# Redesigning a nanobody, one substitution at a time

The target is a putative polyhydroxyalkanoic acid system protein from Hydrocarboniphaga.

Target sequence: MADIEVVRAHGRSVAEARQIVDGLIGKLAKEFDLKHAWDGDTLKFERSGLSGQMAITAQDVKISAKLGMLLKPMKGRIEKEILGMLDRKLA

Starting nanobody, numbered sequentially along the chain: QVQLVESGGGSVQAGGSLRLSCAASGSLGDYDTVGWFRQAPGKEREGVAALFTGDGSTYYANSVKGRFTVSLDNAKNTVYLQMNSLKPEDTALYYCAALRLLRGSLGLSPPAYYWGQGTQVTVSA

The predicted pose of the binder on its target:
Amino acid sequence: MADIEVVRAHGRSVAEARQIVDGLIGKLAKEFDLKHAWDGDTLKFERSGLSGQMAITAQDVKISAKLGMLLKPMKGRIEKEILGMLDRKLA
Amino acid sequence: QVQLVESGGGSVQAGGSLRLSCAASGSLGDYDTVGWFRQAPGKEREGVAALFTGDGSTYYANSVKGRFTVSLDNAKNTVYLQMNSLKPEDTALYYCAALRLLRGSLGLSPPAYYWGQGTQVTVSA
């Protein structure tokens, strides 16, 4: 039951996509105090009020996130920002 | 430092109504989201309702949809929870809460959760 689910195709290898996602989460984790860890080709992240994952396949990156009550009203804005970042980094 | 103060709790019979208030010491414009949580004895605290201060968008827990309404009065710097058709299972300590979002490369505010001390709501069968 994720509040946010987005999928974006990539034209890269899994290794390249993984490096891009790792760089992105590193910046986000520093600025937003997120804990994160890889489980295979899936990056898991969390903080109070936000948790989720970025799963990498040969074809796409799938992002799912659960939002705490105080973030639920902003679901659409958060989703738009995530898509913008992915489009800039994976294009 | 912001302070949130709840009021309006009390005892009511099932089917009744109560309106909770949450007054903020600072401008509500300094928060991205305000809302209400509750905790019944022996249970974990749960989210009840939330309101985005920018455009008034709201979200409710399924257990309270159609019965509870969260609202904001900017002139009074106060957020409300109107609780109608109250049930015994709504008995809990109700907390007002506020959040500022992190905006690192997208903004500069650190995450901050602010909580009131709570106001008791007791609903008799």

All structures here are computer models, and every effect on binding is predicted from them rather than measured.

## Ala112Ile

Would Ala112Ile, in the binder's CDR3, disrupt binding to the target?

Prediction: No, binding looks undisturbed.

Neither side chain makes a steady contact with the target, so the extra hydrophobic bulk has no obvious partner. Elsewhere, binder Leu106 picks up the target's Lys27 and Met85, without a clear benefit. The starting design remains the baseline, the best design so far.

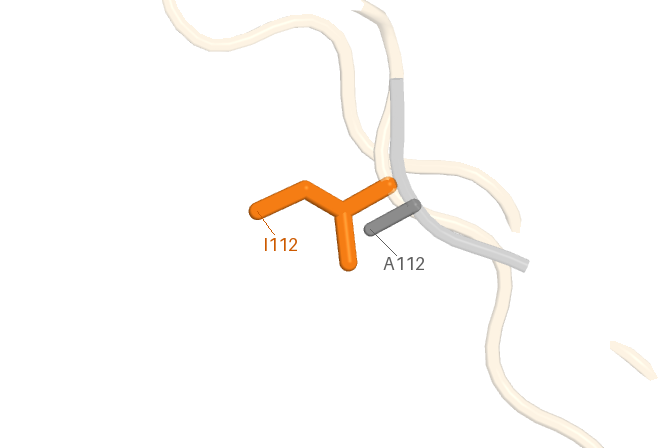
Ala112Ile, with the old side chain gray and the new one orange; target residues, otherwise blue, are too distant to be drawn. Each close-up shows one of several predicted models, with close polar atoms joined by dashes; the description keeps to bonds found in a majority of the models.

## Ala50Tyr

Following Ala50Tyr in CDR2, how does the mutant compare with the baseline?

Prediction: It is expected to bind worse.

The small alanine sits against the target's Met69, Leu70 and Pro73. With tyrosine, the binder cannot be placed reliably, so its new contacts are unknown. A plausible reading is that the ring needs more room than this spot offers. Ala50 stays.

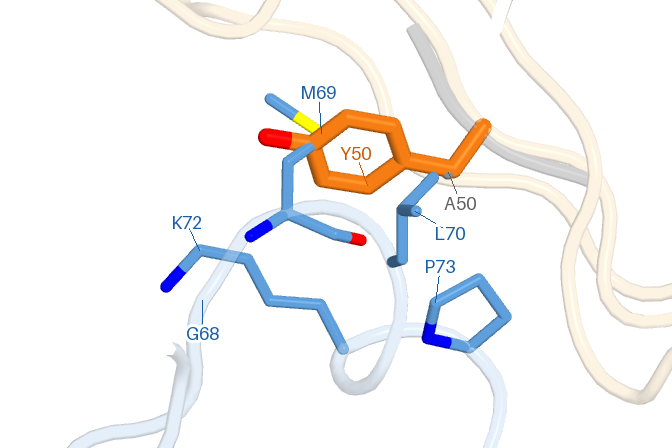
Ala50Tyr laid onto the baseline pose, beside target Gly68, Met69, Leu70, Lys72 and Pro73.

## Thr33Glu

What would you expect from Thr33Glu in CDR1?

Prediction: Expect weaker binding, most likely.

Thr33 rests against the target's Leu70 and hydrogen bonds to its backbone. The mutant yields no trustworthy model of the complex. Glutamate is longer, charged and lacks threonine's hydroxyl, which probably makes it a poor match for this nonpolar patch. Thr33 is kept.

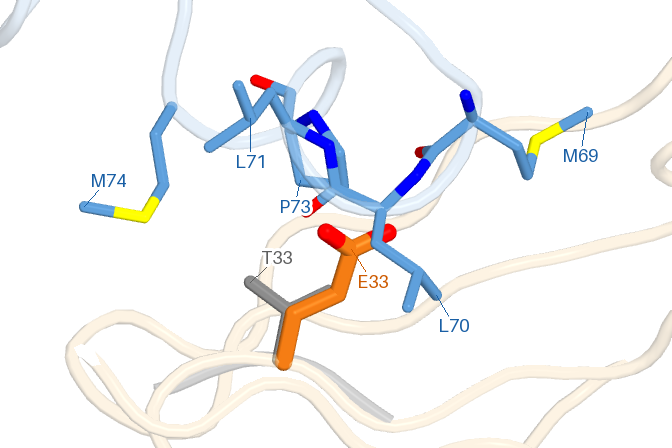
Thr33Glu laid onto the baseline pose, with target Met69, Leu70, Leu71, Pro73 and Met74.

## Thr33Met

What's the verdict on Thr33Met?

Prediction: Unfavorable, with weaker modelled binding.

Again the binder's placement is uncertain. Methionine is uncharged and hydrophobic, so charge alone cannot explain both results. Greater length, or the loss of the hydroxyl that bonds to target Leu70, may be the shared problem. The baseline stands.

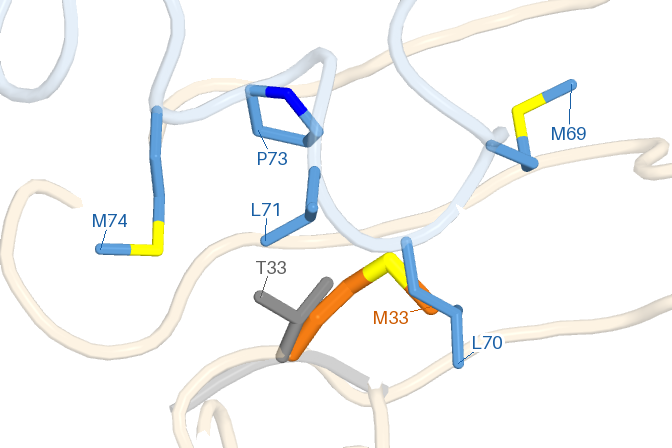
Thr33Met overlaid on the baseline pose, near target Met69, Leu70, Leu71, Pro73 and Met74.

## Pro110Lys

Would the CDR3 mutant Pro110Lys bind less well than the baseline?

Prediction: No, it is predicted to bind far better.

Proline has no steady contact here, whereas lysine lies against the target's helical Glu31 and Phe32 and hydrogen bonds to the Glu31 backbone. Binder Leu106 also gains contacts with target Lys27 and Leu28, and its backbone bonds to Arg88. Removing the rigid proline may let the whole loop settle onto the target. This mutant becomes the baseline.

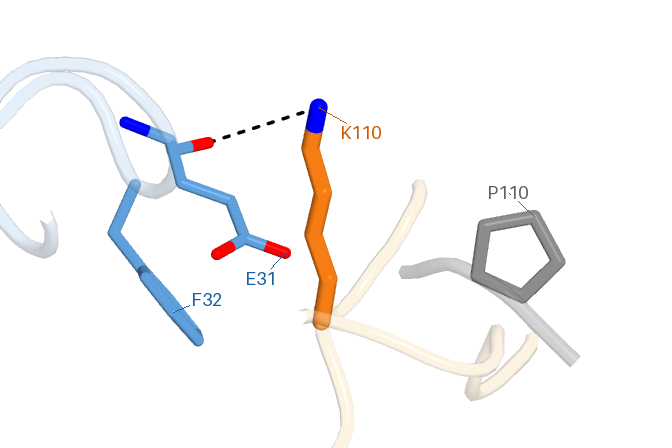
Pro110Lys beside target Glu31 and Phe32, with the old binder laid onto the new pose.

## Leu108Arg

Does Leu108Arg in CDR3 tend to improve or spoil binding?

Prediction: It seems to do neither.

Leucine touches the target's Glu81, Ile82 and Met85, while arginine finds no steady partner and the pose shifts. Binder Asp32 loses target Met74, and binder Ser105 loses its hydrogen bonds to Glu31. New contacts from binder Phe52 to target Arg77 and from binder Leu101 to target Leu71 may compensate. Leu108 stays.

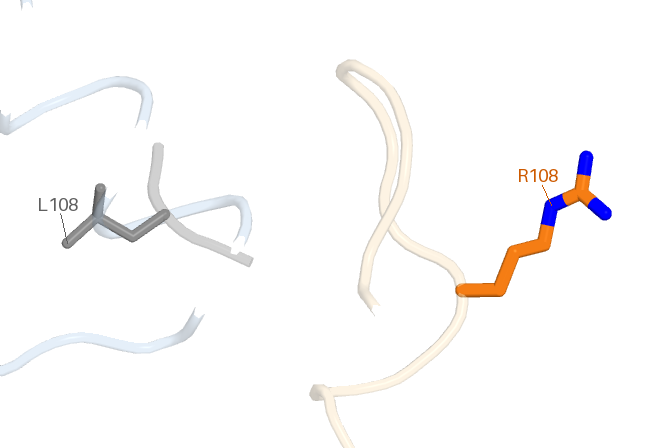
Leu108Arg, with the old binder laid onto the new pose and no target residue near enough to draw.

## Leu108Phe

Would Leu108Phe disrupt binding?

Prediction: No, computed binding is about the same.

Phenylalanine keeps the contacts with target Glu81, Ile82 and Met85 and also reaches Leu28 and Phe32. This largely hydrophobic helical surface accommodates the ring, but touching more residues brings no clear gain. The baseline keeps leucine.

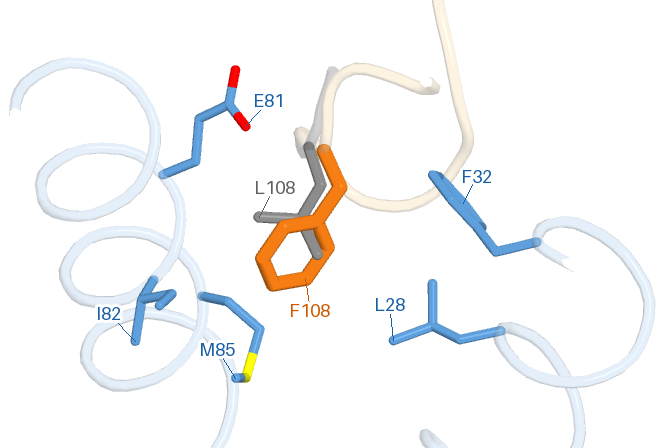
Leu108Phe among target Leu28, Phe32, Glu81, Ile82 and Met85.

## Asp32Asn

After Asp32Asn in CDR1, how does the binder compare with the baseline?

Prediction: It binds better in the model.

Both side chains touch the target's Met74, and binder Leu106 loses its contact with target Lys27, so the contacts do not explain the gain. Perhaps a neutral amide is easier to place beside methionine than a charged carboxylate. Asn32 is carried forward.

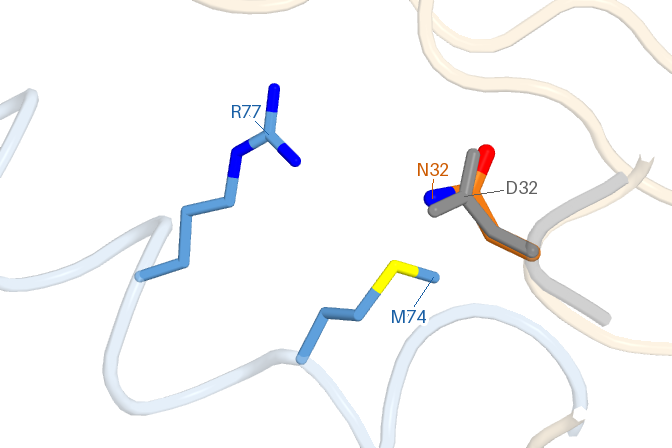
Asp32Asn near target Met74 and Arg77.

## Leu106Tyr

What should you expect if Leu106Tyr is applied to CDR3?

Prediction: Expect stronger binding, probably.

Leucine contacts the target's Leu24, Leu28 and Met85, and its backbone hydrogen bonds to Arg88. Tyrosine preserves all of this and adds target Lys27 and Lys89. The larger ring likely covers more of the hydrophobic patch and reaches the long lysine side chains at its edges. Tyr106 joins the baseline.

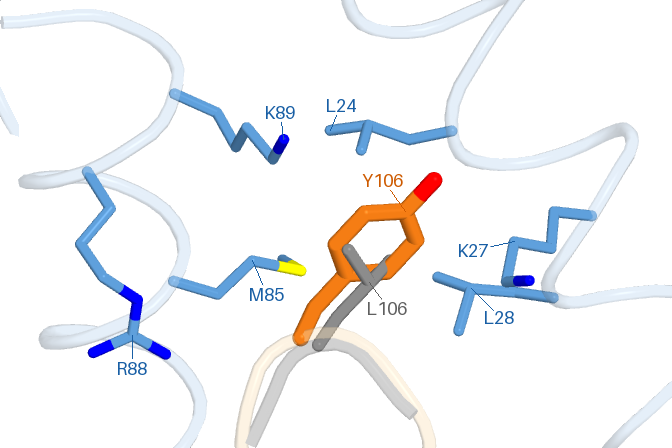
Leu106Tyr with target Leu24, Lys27, Leu28, Met85, Arg88 and Lys89.

## Phe52Arg

What's the verdict on Phe52Arg in CDR2?

Prediction: Favorable, as modelled binding improves.

Arginine leans on the target's Pro73, just as phenylalanine does, and forms no salt bridge. The changes lie elsewhere: binder Thr33 gains target Pro73 and Met74, and the binder's framework Phe37 gains target Met69. The benefit may therefore come from closer seating of the neighbors. Arg52 is adopted.

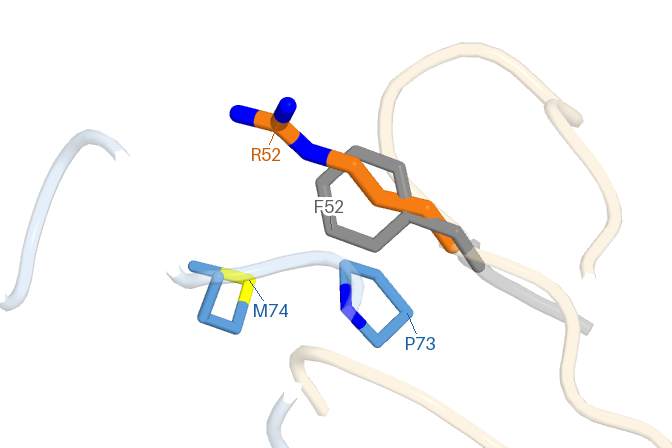
Phe52Arg beside target Pro73 and Met74.

## Tyr59Val

Would the CDR2 mutant Tyr59Val bind less well than the baseline?

Prediction: No, it is expected to bind about as well.

Valine retains tyrosine's contact with target Pro73 and adds Met69. Binder Ala50 gains target Leu70 and Pro73, while binder Arg52 loses Pro73. The packing seems to rearrange without a net benefit, and Tyr59 stays.

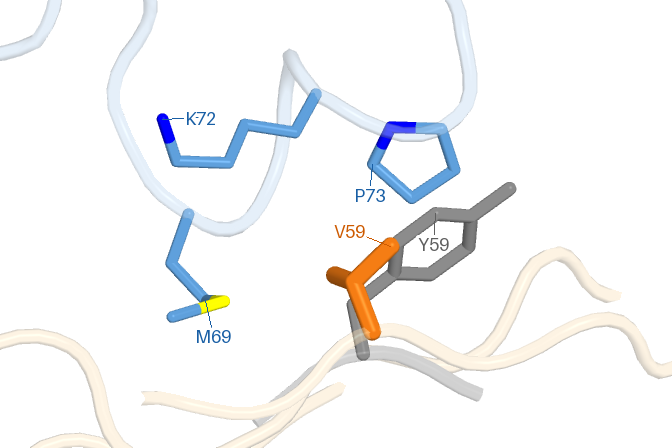
Tyr59Val with target Met69, Lys72 and Pro73.

## Tyr106Phe

Is Tyr106Phe likely to improve binding or spoil it?

Prediction: Neither, according to the model.

Phenylalanine touches the same target residues, Leu24, Lys27, Leu28, Met85 and Lys89, and keeps the hydrogen bond from its backbone to Arg88. This suggests that tyrosine's advantage over leucine comes from the ring rather than the hydroxyl. Tyr106 remains.

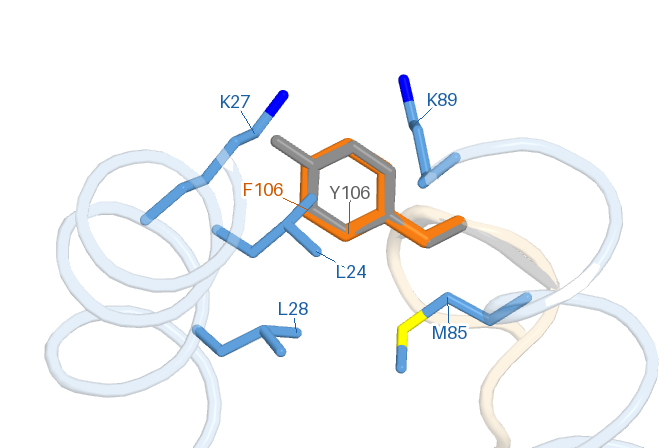
Tyr106Phe among target Leu24, Lys27, Leu28, Met85 and Lys89.

## Thr33Phe

Would Thr33Phe in CDR1 disrupt binding?

Prediction: Yes, predicted binding is far worse.

The ring still touches target Pro73 and Met74, but both the packing against Leu70 and the hydrogen bond to its backbone disappear. Binder Asn32, Arg52 and Leu101 also lose target Met74, Pro73 and Arg77, respectively. Together with the glutamate and methionine mutants, this points to a site that needs a small hydrogen bond donor. Thr33 is retained.

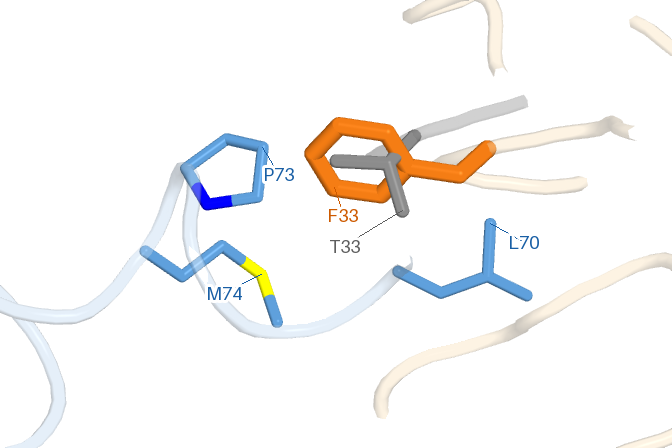
Thr33Phe beside target Leu70, Pro73 and Met74.

## Tyr59Leu

With Tyr59Leu in CDR2, how does the mutant compare with the baseline?

Prediction: It is expected to bind comparably.

Leucine trades tyrosine's contact with target Pro73 for Met69 and Lys72. Since valine is also tolerated, the position appears to accept different nonpolar shapes without needing a ring. The baseline is unchanged.

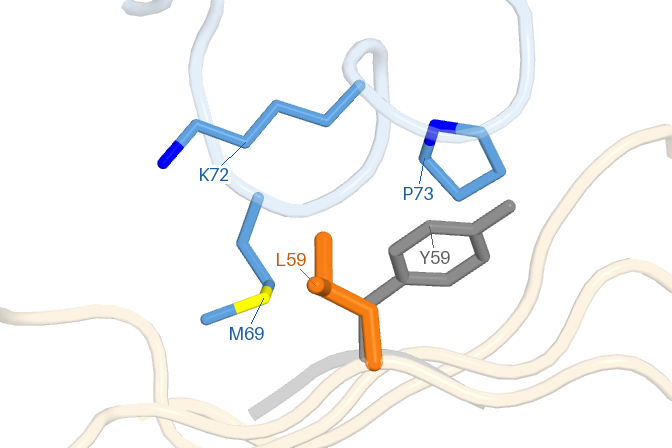
Tyr59Leu near target Met69, Lys72 and Pro73.

## Lys110Asn

What would you expect from Lys110Asn in CDR3?

Prediction: Expect roughly unchanged binding.

In the current baseline, lysine touches target Glu31 and Phe32 but no longer shows its hydrogen bond. Asparagine contacts Phe32 and bonds to the Glu31 backbone, while binder Ala50 gains target Leu70. A positive charge thus seems unnecessary here. Lys110 stays.

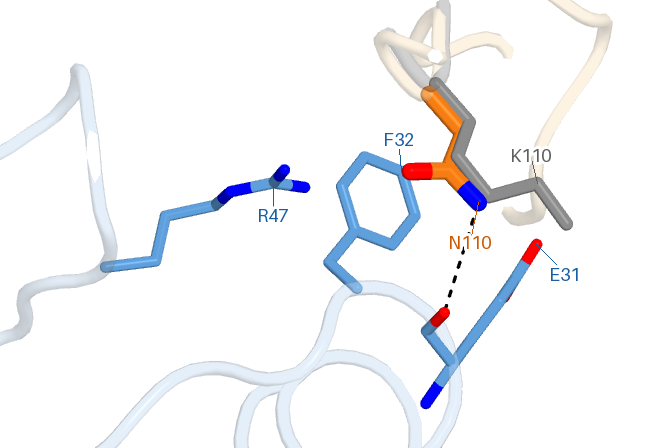
Lys110Asn with target Glu31, Phe32 and Arg47.

## Lys110Arg

What's the verdict on Lys110Arg?

Prediction: Neutral, with computed binding about the same.

Arginine lies against target Glu31 and Phe32 as lysine does. With lysine, asparagine and arginine performing alike, the earlier leap plausibly reflects replacing proline with a more flexible polar residue. Lysine is kept.

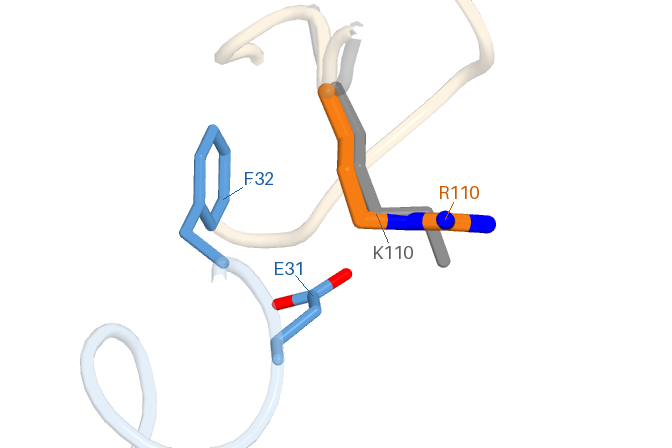
Lys110Arg beside target Glu31 and Phe32.

## Ser105Gln

Would the CDR3 mutant Ser105Gln bind less well than the baseline?

Prediction: Yes, it is predicted to bind less well.

Serine touches target Lys27 and hydrogen bonds to Glu31 through both its backbone and its side chain. Glutamine keeps these bonds and rests on Glu31 but loses Lys27, while binder Ala50 gains target Leu70. The contacts offer no clear explanation, though holding a longer, more flexible side chain in place may be costlier. Ser105 stays.

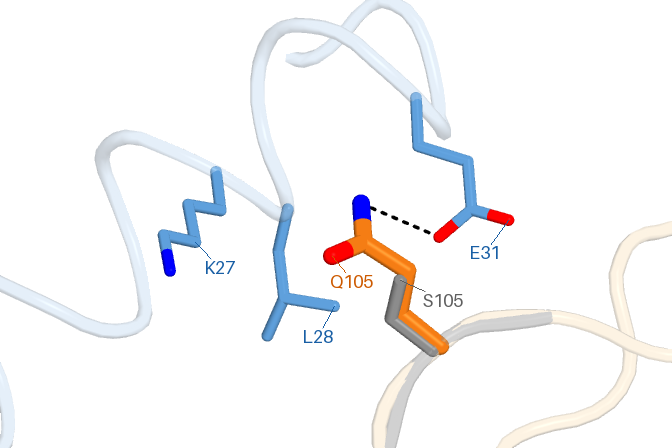
Ser105Gln with target Lys27, Leu28 and Glu31.

## The final design

The best design carries Asp32Asn, Phe52Arg, Leu106Tyr and Pro110Lys. It is predicted to bind far better than the starting nanobody, and its interface is modelled with confidence.

Final sequence: QVQLVESGGGSVQAGGSLRLSCAASGSLGDYNTVGWFRQAPGKEREGVAALRTGDGSTYYANSVKGRFTVSLDNAKNTVYLQMNSLKPEDTALYYCAALRLLRGSYGLSKPAYYWGQGTQVTVSA

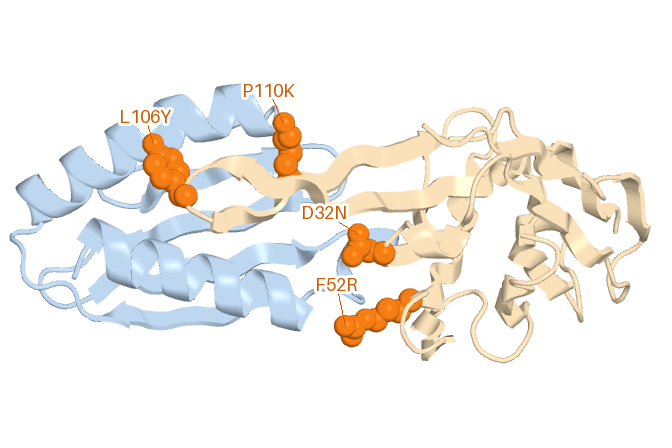
The final complex, with the target pale blue, the binder pale orange and the substituted side chains as orange spheres.

## What this target wants from a binder

The predictions favor a binder that covers two largely hydrophobic patches. The first runs from target Met69 to Met74 and is held by binder Asn32, Thr33, Phe37, Ala50, Arg52, Tyr59, Leu99, Leu101 and Tyr113. Small side chains are favored at its heart: threonine at 33, bonding to the target's Leu70 backbone, and alanine at 50. Asparagine is preferred over aspartate at 32 and arginine over phenylalanine at 52, while 59 accepts tyrosine, valine or leucine.

The second patch lies on the target helices bearing Leu24, Leu28, Phe32, Ile82 and Met85, and CDR3 covers it. Here the models favor an aromatic ring at binder position 106 and a polar residue such as lysine, asparagine or arginine at 110. Leucine and phenylalanine both fit at 108, where arginine shifts the pose without a clear penalty. Binder Ser105 supplies hydrogen bonds to target Glu31, and binder Ser109 to target Arg77 and Glu81.

The predictions argue against larger side chains at binder position 33, tyrosine at 50, glutamine at 105 and proline at 110. They favor adding bulk selectively, as at 106, where it extends the packing and leaves the existing hydrogen bond intact.